The binder covers a largely hydrophobic surface on an ArsR family transcriptional regulator from Streptomyces, formed by several helices and their adjoining loops and dotted with arginines. It is a helical minibinder of 84 residues, and each trial compares a variant with the parent sequence, meaning the best design up to that point. Nothing here is measured: both the structures and the outcomes are computed predictions.

Target sequence: MVNEQTGRWSFLTGYARVLIVVARDPAIRLCDIAAACHITERTAQNIVTGLEQAGYLRRERAGRRTRYILCLDGTLRHPTEAHLPVRALLELFTRHDGKR

Starting binder sequence: SDFEPENMSDEQIFALVFLEFILLFLIGTDKMLDEFAESGAEFIKHISSKELKQMLVDLAGALYKASGGKPVLKKVEDAFKAAA

The predicted pose of the binder on its target:
Amino acid sequence: MVNEQTGRWSFLTGYARVLIVVARDPAIRLCDIAAACHITERTAQNIVTGLEQAGYLRRERAGRRTRYILCLDGTLRHPTEAHLPVRALLELFTRHDGKR
Amino acid sequence: SDFEPENMSDEQIFALVFLEFILLFLIGTDKMLDEFAESGAEFIKHISSKELKQMLVDLAGALYKASGGKPVLKKVEDAFKAAA
Repeated sequence: MVNEQTGRWSFLTGYARVLIVVARDPAIRLCDIAAACHITERTAQNIVTGLEQAGYLRRERAGRRTRYILCLDGTLRHPTEAHLPVRALLELFTRHDGKR
Repeated sequence: SDFEPENMSDEQIFALVFLEFILLFLIGTDKMLDEFAESGAEFIKHISSKELKQMLVDLAGALYKASGGKPVLKKVEDAFKAAA
């Protein structure tokens, strides 16, 4: 087994990557978030907690499983107080359906 | 592993940098923004579109103003201008 995820990029700036990975797989495990984002599990946990505390995602527990719900309904604001098209930006990474 | 800028389209790099910047501005720390100046600028160097690069530079300027002139955001703006 090749252990190749060593944080090639700054793991302190992984907020967007965690959000993208969770959008792709809402049932992803924390260890797999960390692997996909090239960050430590501790860093991944801190980022998930920060996003949850800010209201951008929630966690649900069903027994042993954790499932994420994205809460992006106009909760992100840029300096002019206009809502950002976060959903459209995330679609570039989720390949939601690709057609139209 | 698919977050390497060499493996991403211009639009994907733009979206990643834009989202990260906004999230760090809203809920991050100054230390995170300071580190982001280098990593974000490095990602921008991989964008071919002048328009997308300029949009990120403009975002940095806007966030700098919105913060009331916070020095770390000026650092990000300067780094993005240099990379653009």

## Trial 1: F3Y

Does F3Y sacrifice binding strength? Yes, a great deal of predicted strength is lost. F3, in the binder's opening loop, nestles against the target's R17, I20, V21 and F93. The variant cannot be placed on the target with confidence, so the contacts of Y3 are unknown. One possibility is that the added hydroxyl suits this mostly nonpolar patch poorly.

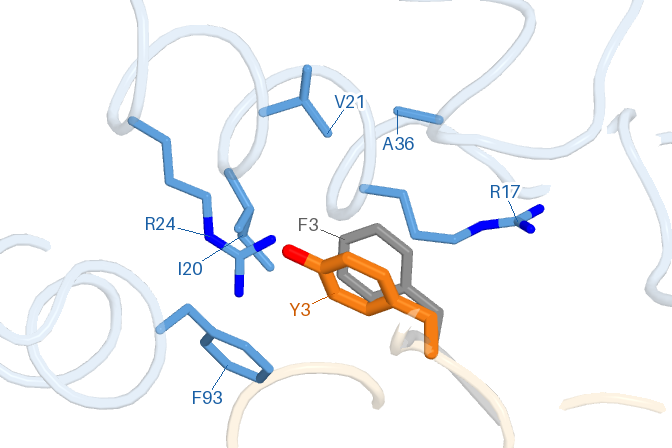
F3Y near target R17, I20, V21 and F93, with the variant overlaid on the parent's pose, the old side chain in gray, the new one in orange and target residues in blue. Only one of the repeated predictions is pictured each time, with dashes for its possible hydrogen bonds; the discussion ignores those that don't recur across predictions.

## Trial 2: S39H

Does S39H impair binding of this binder to the target? No; predicted binding is left about as it was. S39, in the binder's second helix, has no consistent partner, whereas histidine reaches target F11. Binder E4 and E20 lose some packing, which may cancel the gain. The parent sequence keeps serine.

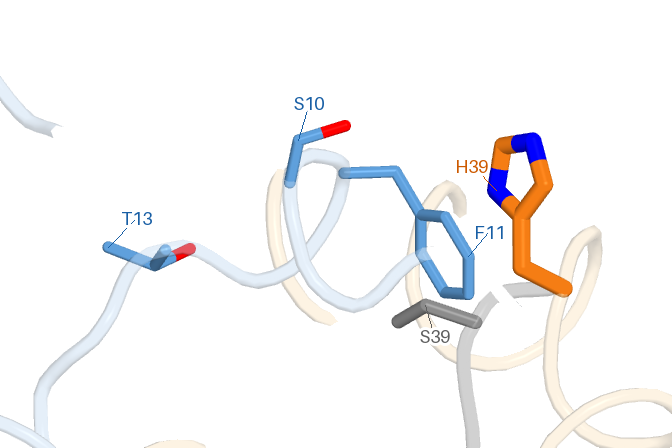
S39H beside target S10, F11 and T13.

## Trial 3: L26D

Would you expect L26D to destabilise the binder–target complex? No, the complex is predicted to be stabilised. L26, late in the binder's first helix, touches target L76. Aspartate instead forms a hydrogen bond with target Y56 and lies against both that ring and H78. A polar partner for the tyrosine hydroxyl seems to be worth more than the leucine contact, even with some packing lost at binder P5, L16 and I22. L26D joins the parent sequence.

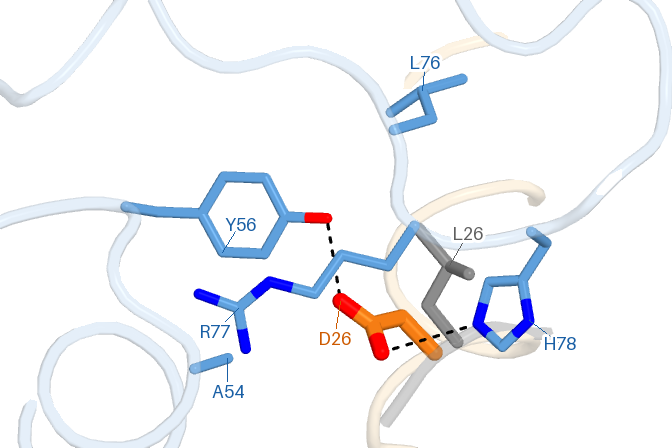
L26D among target Y56, L76, R77 and H78.

## Trial 4: I27F

Does I27F sacrifice binding strength? Yes, computed strength falls, and isoleucine stays. I27, in the first helix, meets the target's Y15, G50, L51 and A54. Phenylalanine keeps these neighbours and adds Y56, but the binder shifts, and its F3 loses touch with target R17 and V21. The ring may fit only by moving the binder, at a cost that new contacts elsewhere do not repay.

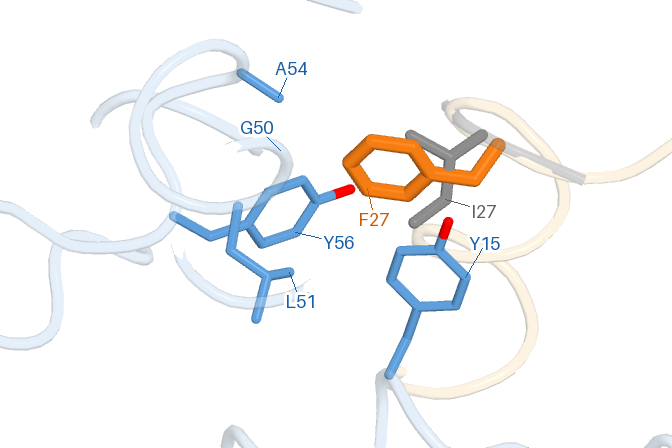
I27F near target Y15, L51, A54 and Y56, with the parent binder overlaid on the new pose.

## Trial 5: F43Y

Does F43Y impair binding to the target? No; modelled binding is essentially intact. F43, in the second helix, rests against target R8, W9 and L12, while tyrosine retains only L12. This suggests that the ring's contacts with R8 and W9 contribute little. The substitution is not carried forward.

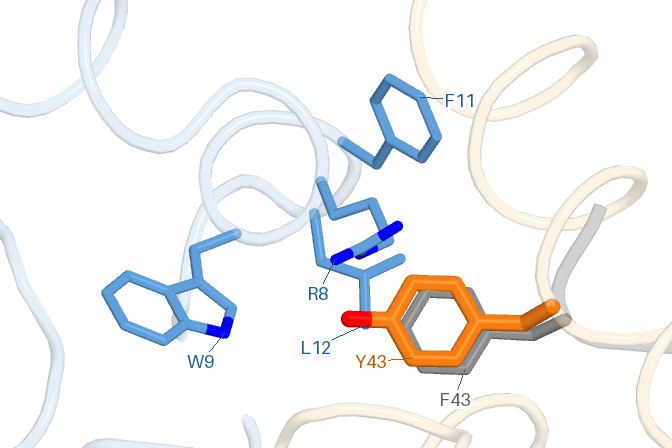
F43Y beside target R8, W9, F11 and L12.

## Trial 6: F18Y

Would you expect F18Y to destabilise the complex? No, the prediction is a more stable complex. Either ring at this first-helix position lies against target L84 and L89, and the hydroxyl makes no hydrogen bond to the target, so the residue's own contacts do not explain the gain. Subtle repacking may help, since binder F14 now reaches target L84 and binder F43 reaches target F11. The parent sequence now carries F18Y along with L26D.

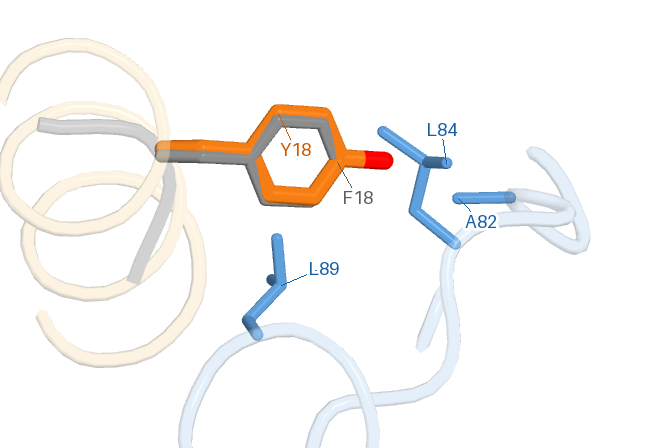
F18Y next to target A82, L84 and L89.

## Trial 7: E42Q

Does E42Q sacrifice binding strength? No, predicted strength is preserved. Glutamate and glutamine are similar in shape, and either one leans on target F11 from the second helix, so the charge appears unimportant here. The parent sequence keeps E42.

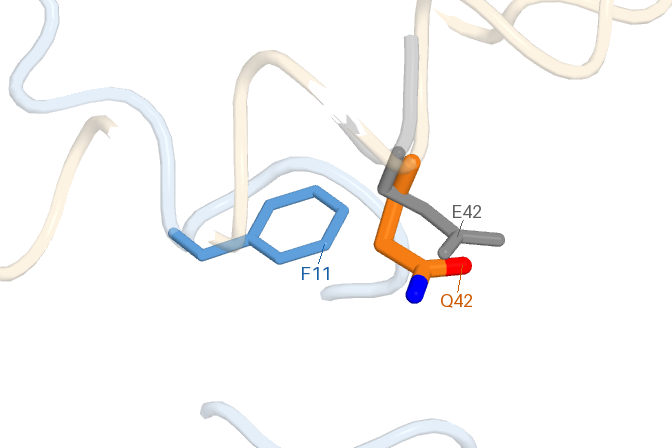
E42Q beside target F11.

## Trial 8: D26P

Does D26P impair binding to the target? Yes, predicted binding is severely impaired. In the current parent sequence, D26 sits against target Y56 and R77, with a hydrogen bond to the tyrosine and a salt bridge to the arginine. Proline makes no lasting contact with the target. It also lacks a backbone amide hydrogen and may distort the first helix. Aspartate stays.

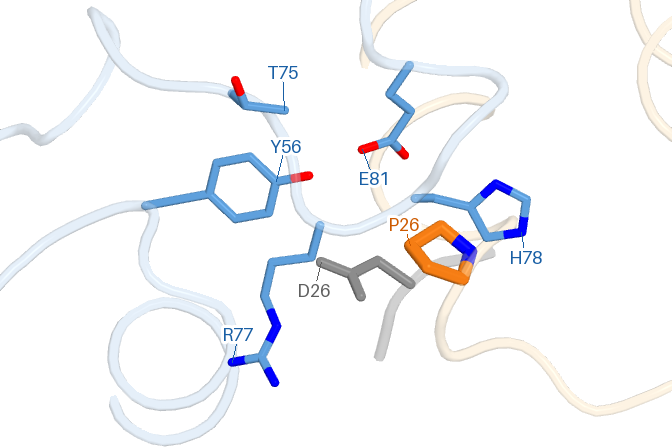
D26P near target Y56, R77 and H78.

## Trial 9: F3Y

Would you expect F3Y to destabilise the complex when L26D and F18Y are present? Yes, the modelled complex is greatly destabilised, and F3 is retained. This time the variant can be placed. Y3 still touches target R17 and F93 and gains a hydrogen bond to R24, but it loses the contacts that phenylalanine makes with I20 and V21. The hydroxyl probably draws the ring off these nonpolar side chains, for which a new hydrogen bond is poor compensation.

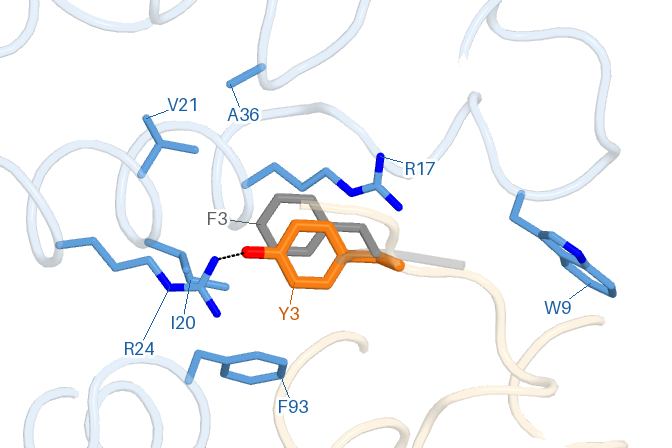
F3Y among target R17, I20, V21, R24 and F93.

## Trial 10: D2A

Does D2A sacrifice binding strength? No, computed strength holds roughly level. D2, in the opening loop, forms a salt bridge with target R24, which alanine only grazes. An ion pair so near the chain end may be worth little, because water competes for both charges. Several binder residues also gain contact with target F11, which could mask a loss. The parent sequence is unchanged.

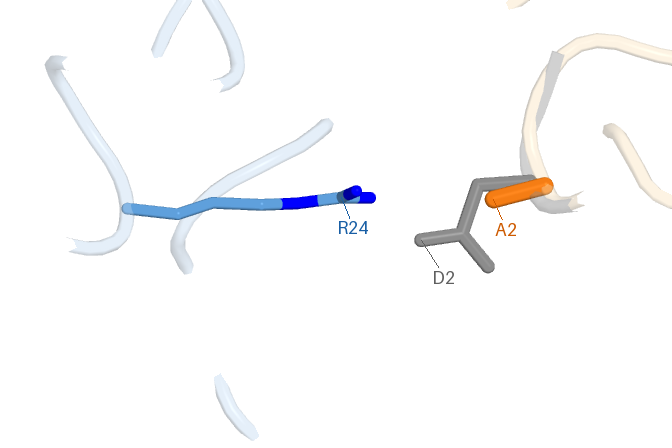
D2A beside target R24.

## Trial 11: D26N

Does D26N impair binding to the target? Yes, binding is predicted to suffer, so aspartate remains. Asparagine preserves the hydrogen bond to target Y56, but loses the salt bridge to R77 and the close fit against both residues. Because the side chains are almost the same size, the comparison points to the negative charge as part of what D26 contributes.

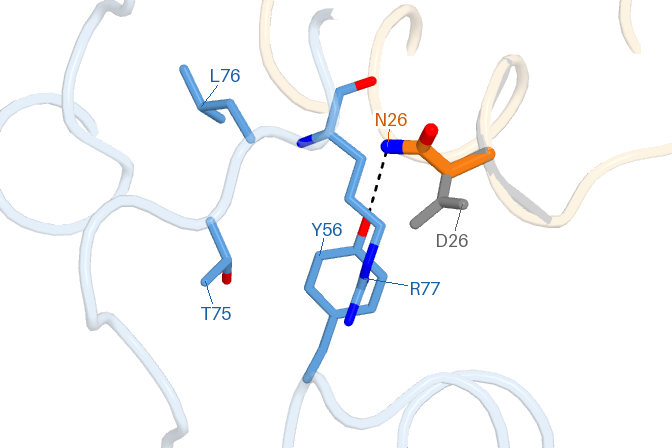
D26N near target Y56, L76 and R77.

## Trial 12: L19Y

Would you expect L19Y to destabilise the complex? Yes, predicted stability drops sharply. L19, midway along the first helix, fits against target A16, V86 and L90. Tyrosine lies instead by target L76, L84, P85 and L89, with a hydrogen bond to the P85 backbone, while binder A15 parts from target L89 and F93. The ring is probably too large for the leucine's site and unsettles its surroundings. Leucine is kept.

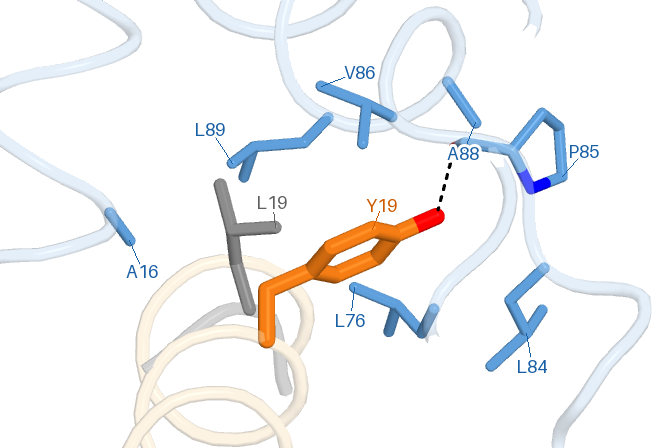
L19Y among target A16, L76, L84, P85, V86 and L89.

## Trial 13: L16F

Does L16F sacrifice binding strength? Yes, the modelled binding is weaker. L16, in the first helix, touches target L12, whereas phenylalanine turns to R17, I20 and F93. Binder E20 also loses its hydrogen bonds to the backbone of target T13 and G14. That loss may explain the result, as may crowding of the patch that binder F3 already occupies. The parent sequence keeps L16.

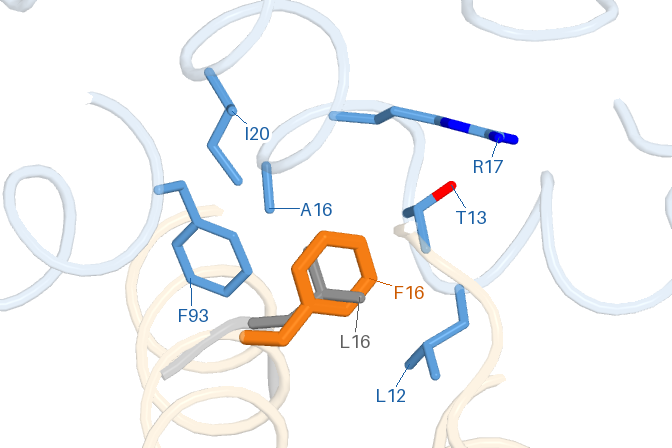
L16F near target L12, R17, I20 and F93.

## Trial 14: E38K

Does E38K impair binding to the target? No; predicted binding is much the same. Neither glutamate nor lysine at this second-helix position holds a contact with the target, which probably explains why reversing the charge is tolerated. The substitution is not adopted.

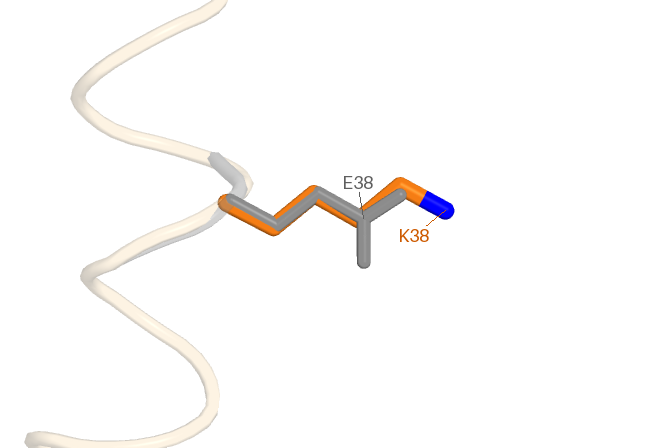
E38K, with no target residue near enough to be shown.

## Trial 15: A62I

Would you expect A62I to destabilise the complex? No, computed stability stays about the same. A62, in the third helix, rests against target T80, and isoleucine merely brushes T80 and A82. The extra bulk seems to find no pocket to fill. Binder E4, L16 and E20 lose some contacts without evident cost, and alanine stays.

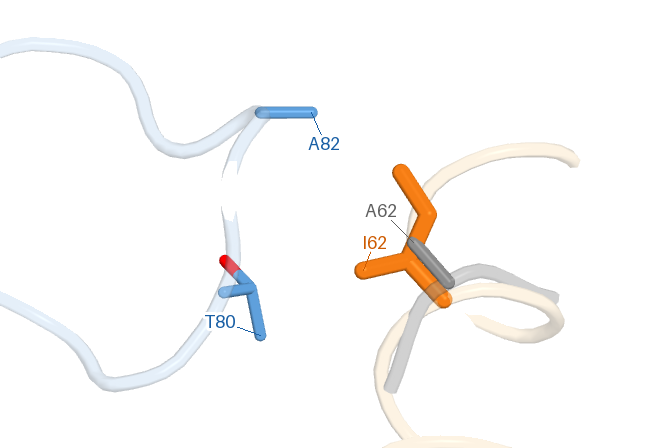
A62I beside target T80 and A82.

## Trial 16: L23W

Does L23W sacrifice binding strength? Yes, the predicted loss is large, and leucine is retained. L23, in the first helix, sits among target Y15, A16, L51 and Y56. Tryptophan keeps all of these and reaches target L19 too, but binder A15 separates from target F93 and binder M32 from target Y15. The bulky indole may act as a wedge, touching more locally while holding other parts of the interface apart.

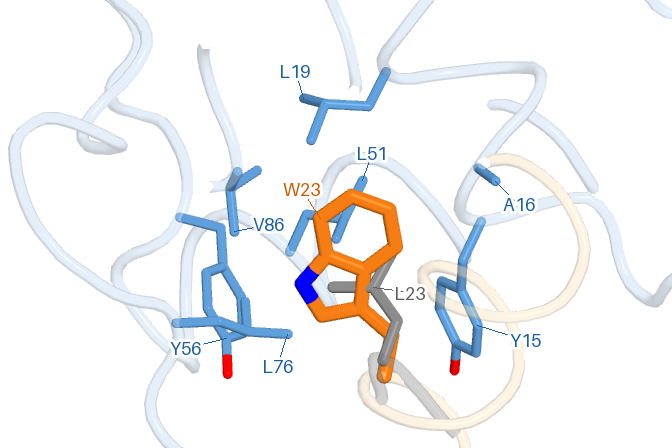
L23W among target Y15, A16, L19, L51 and Y56.

## The design and its target

Which design comes out best overall? It is the starting sequence with L26D and F18Y, which is predicted to bind far better than the start and has a confidently modelled interface.

Final binder sequence: SDFEPENMSDEQIFALVYLEFILLFDIGTDKMLDEFAESGAEFIKHISSKELKQMLVDLAGALYKASGGKPVLKKVEDAFKAAA

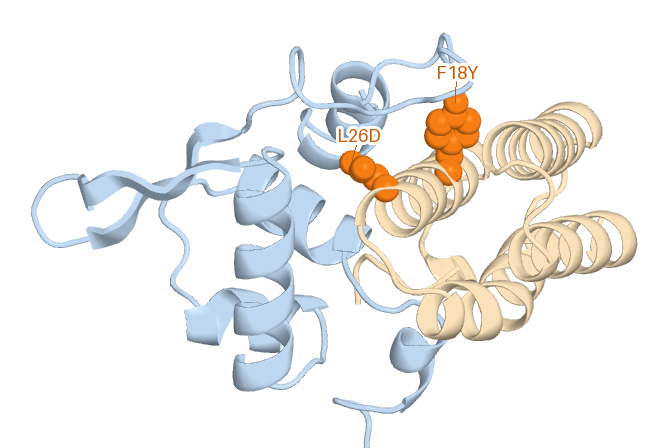
The whole final complex, with the target in pale blue, the binder in pale orange and the side chains from F18Y and L26D as orange spheres.

What does this target want from a binder? The predictions favour a first helix with closely fitting aliphatic side chains: leucine at binder positions 16, 19 and 23 and isoleucine at 27, facing target residues such as L12, Y15, A16, L51 and V86. They prefer phenylalanine at position 3, against target I20 and V21, but tyrosine at 18, beside target L84 and L89. At position 26 they favour a short, negatively charged side chain that can engage both target Y56 and R77. Binder E20 also forms hydrogen bonds with the target backbone from T13 to A16, although no trial tests it directly.

The predictions argue against larger aromatic rings at binder positions 16, 19, 23 and 27, a ring hydroxyl at 3, and loss of the charge at 26, above all to proline. Positions 2, 38, 39, 42, 43 and 62 each tolerate the substitution tried, with no clear predicted benefit.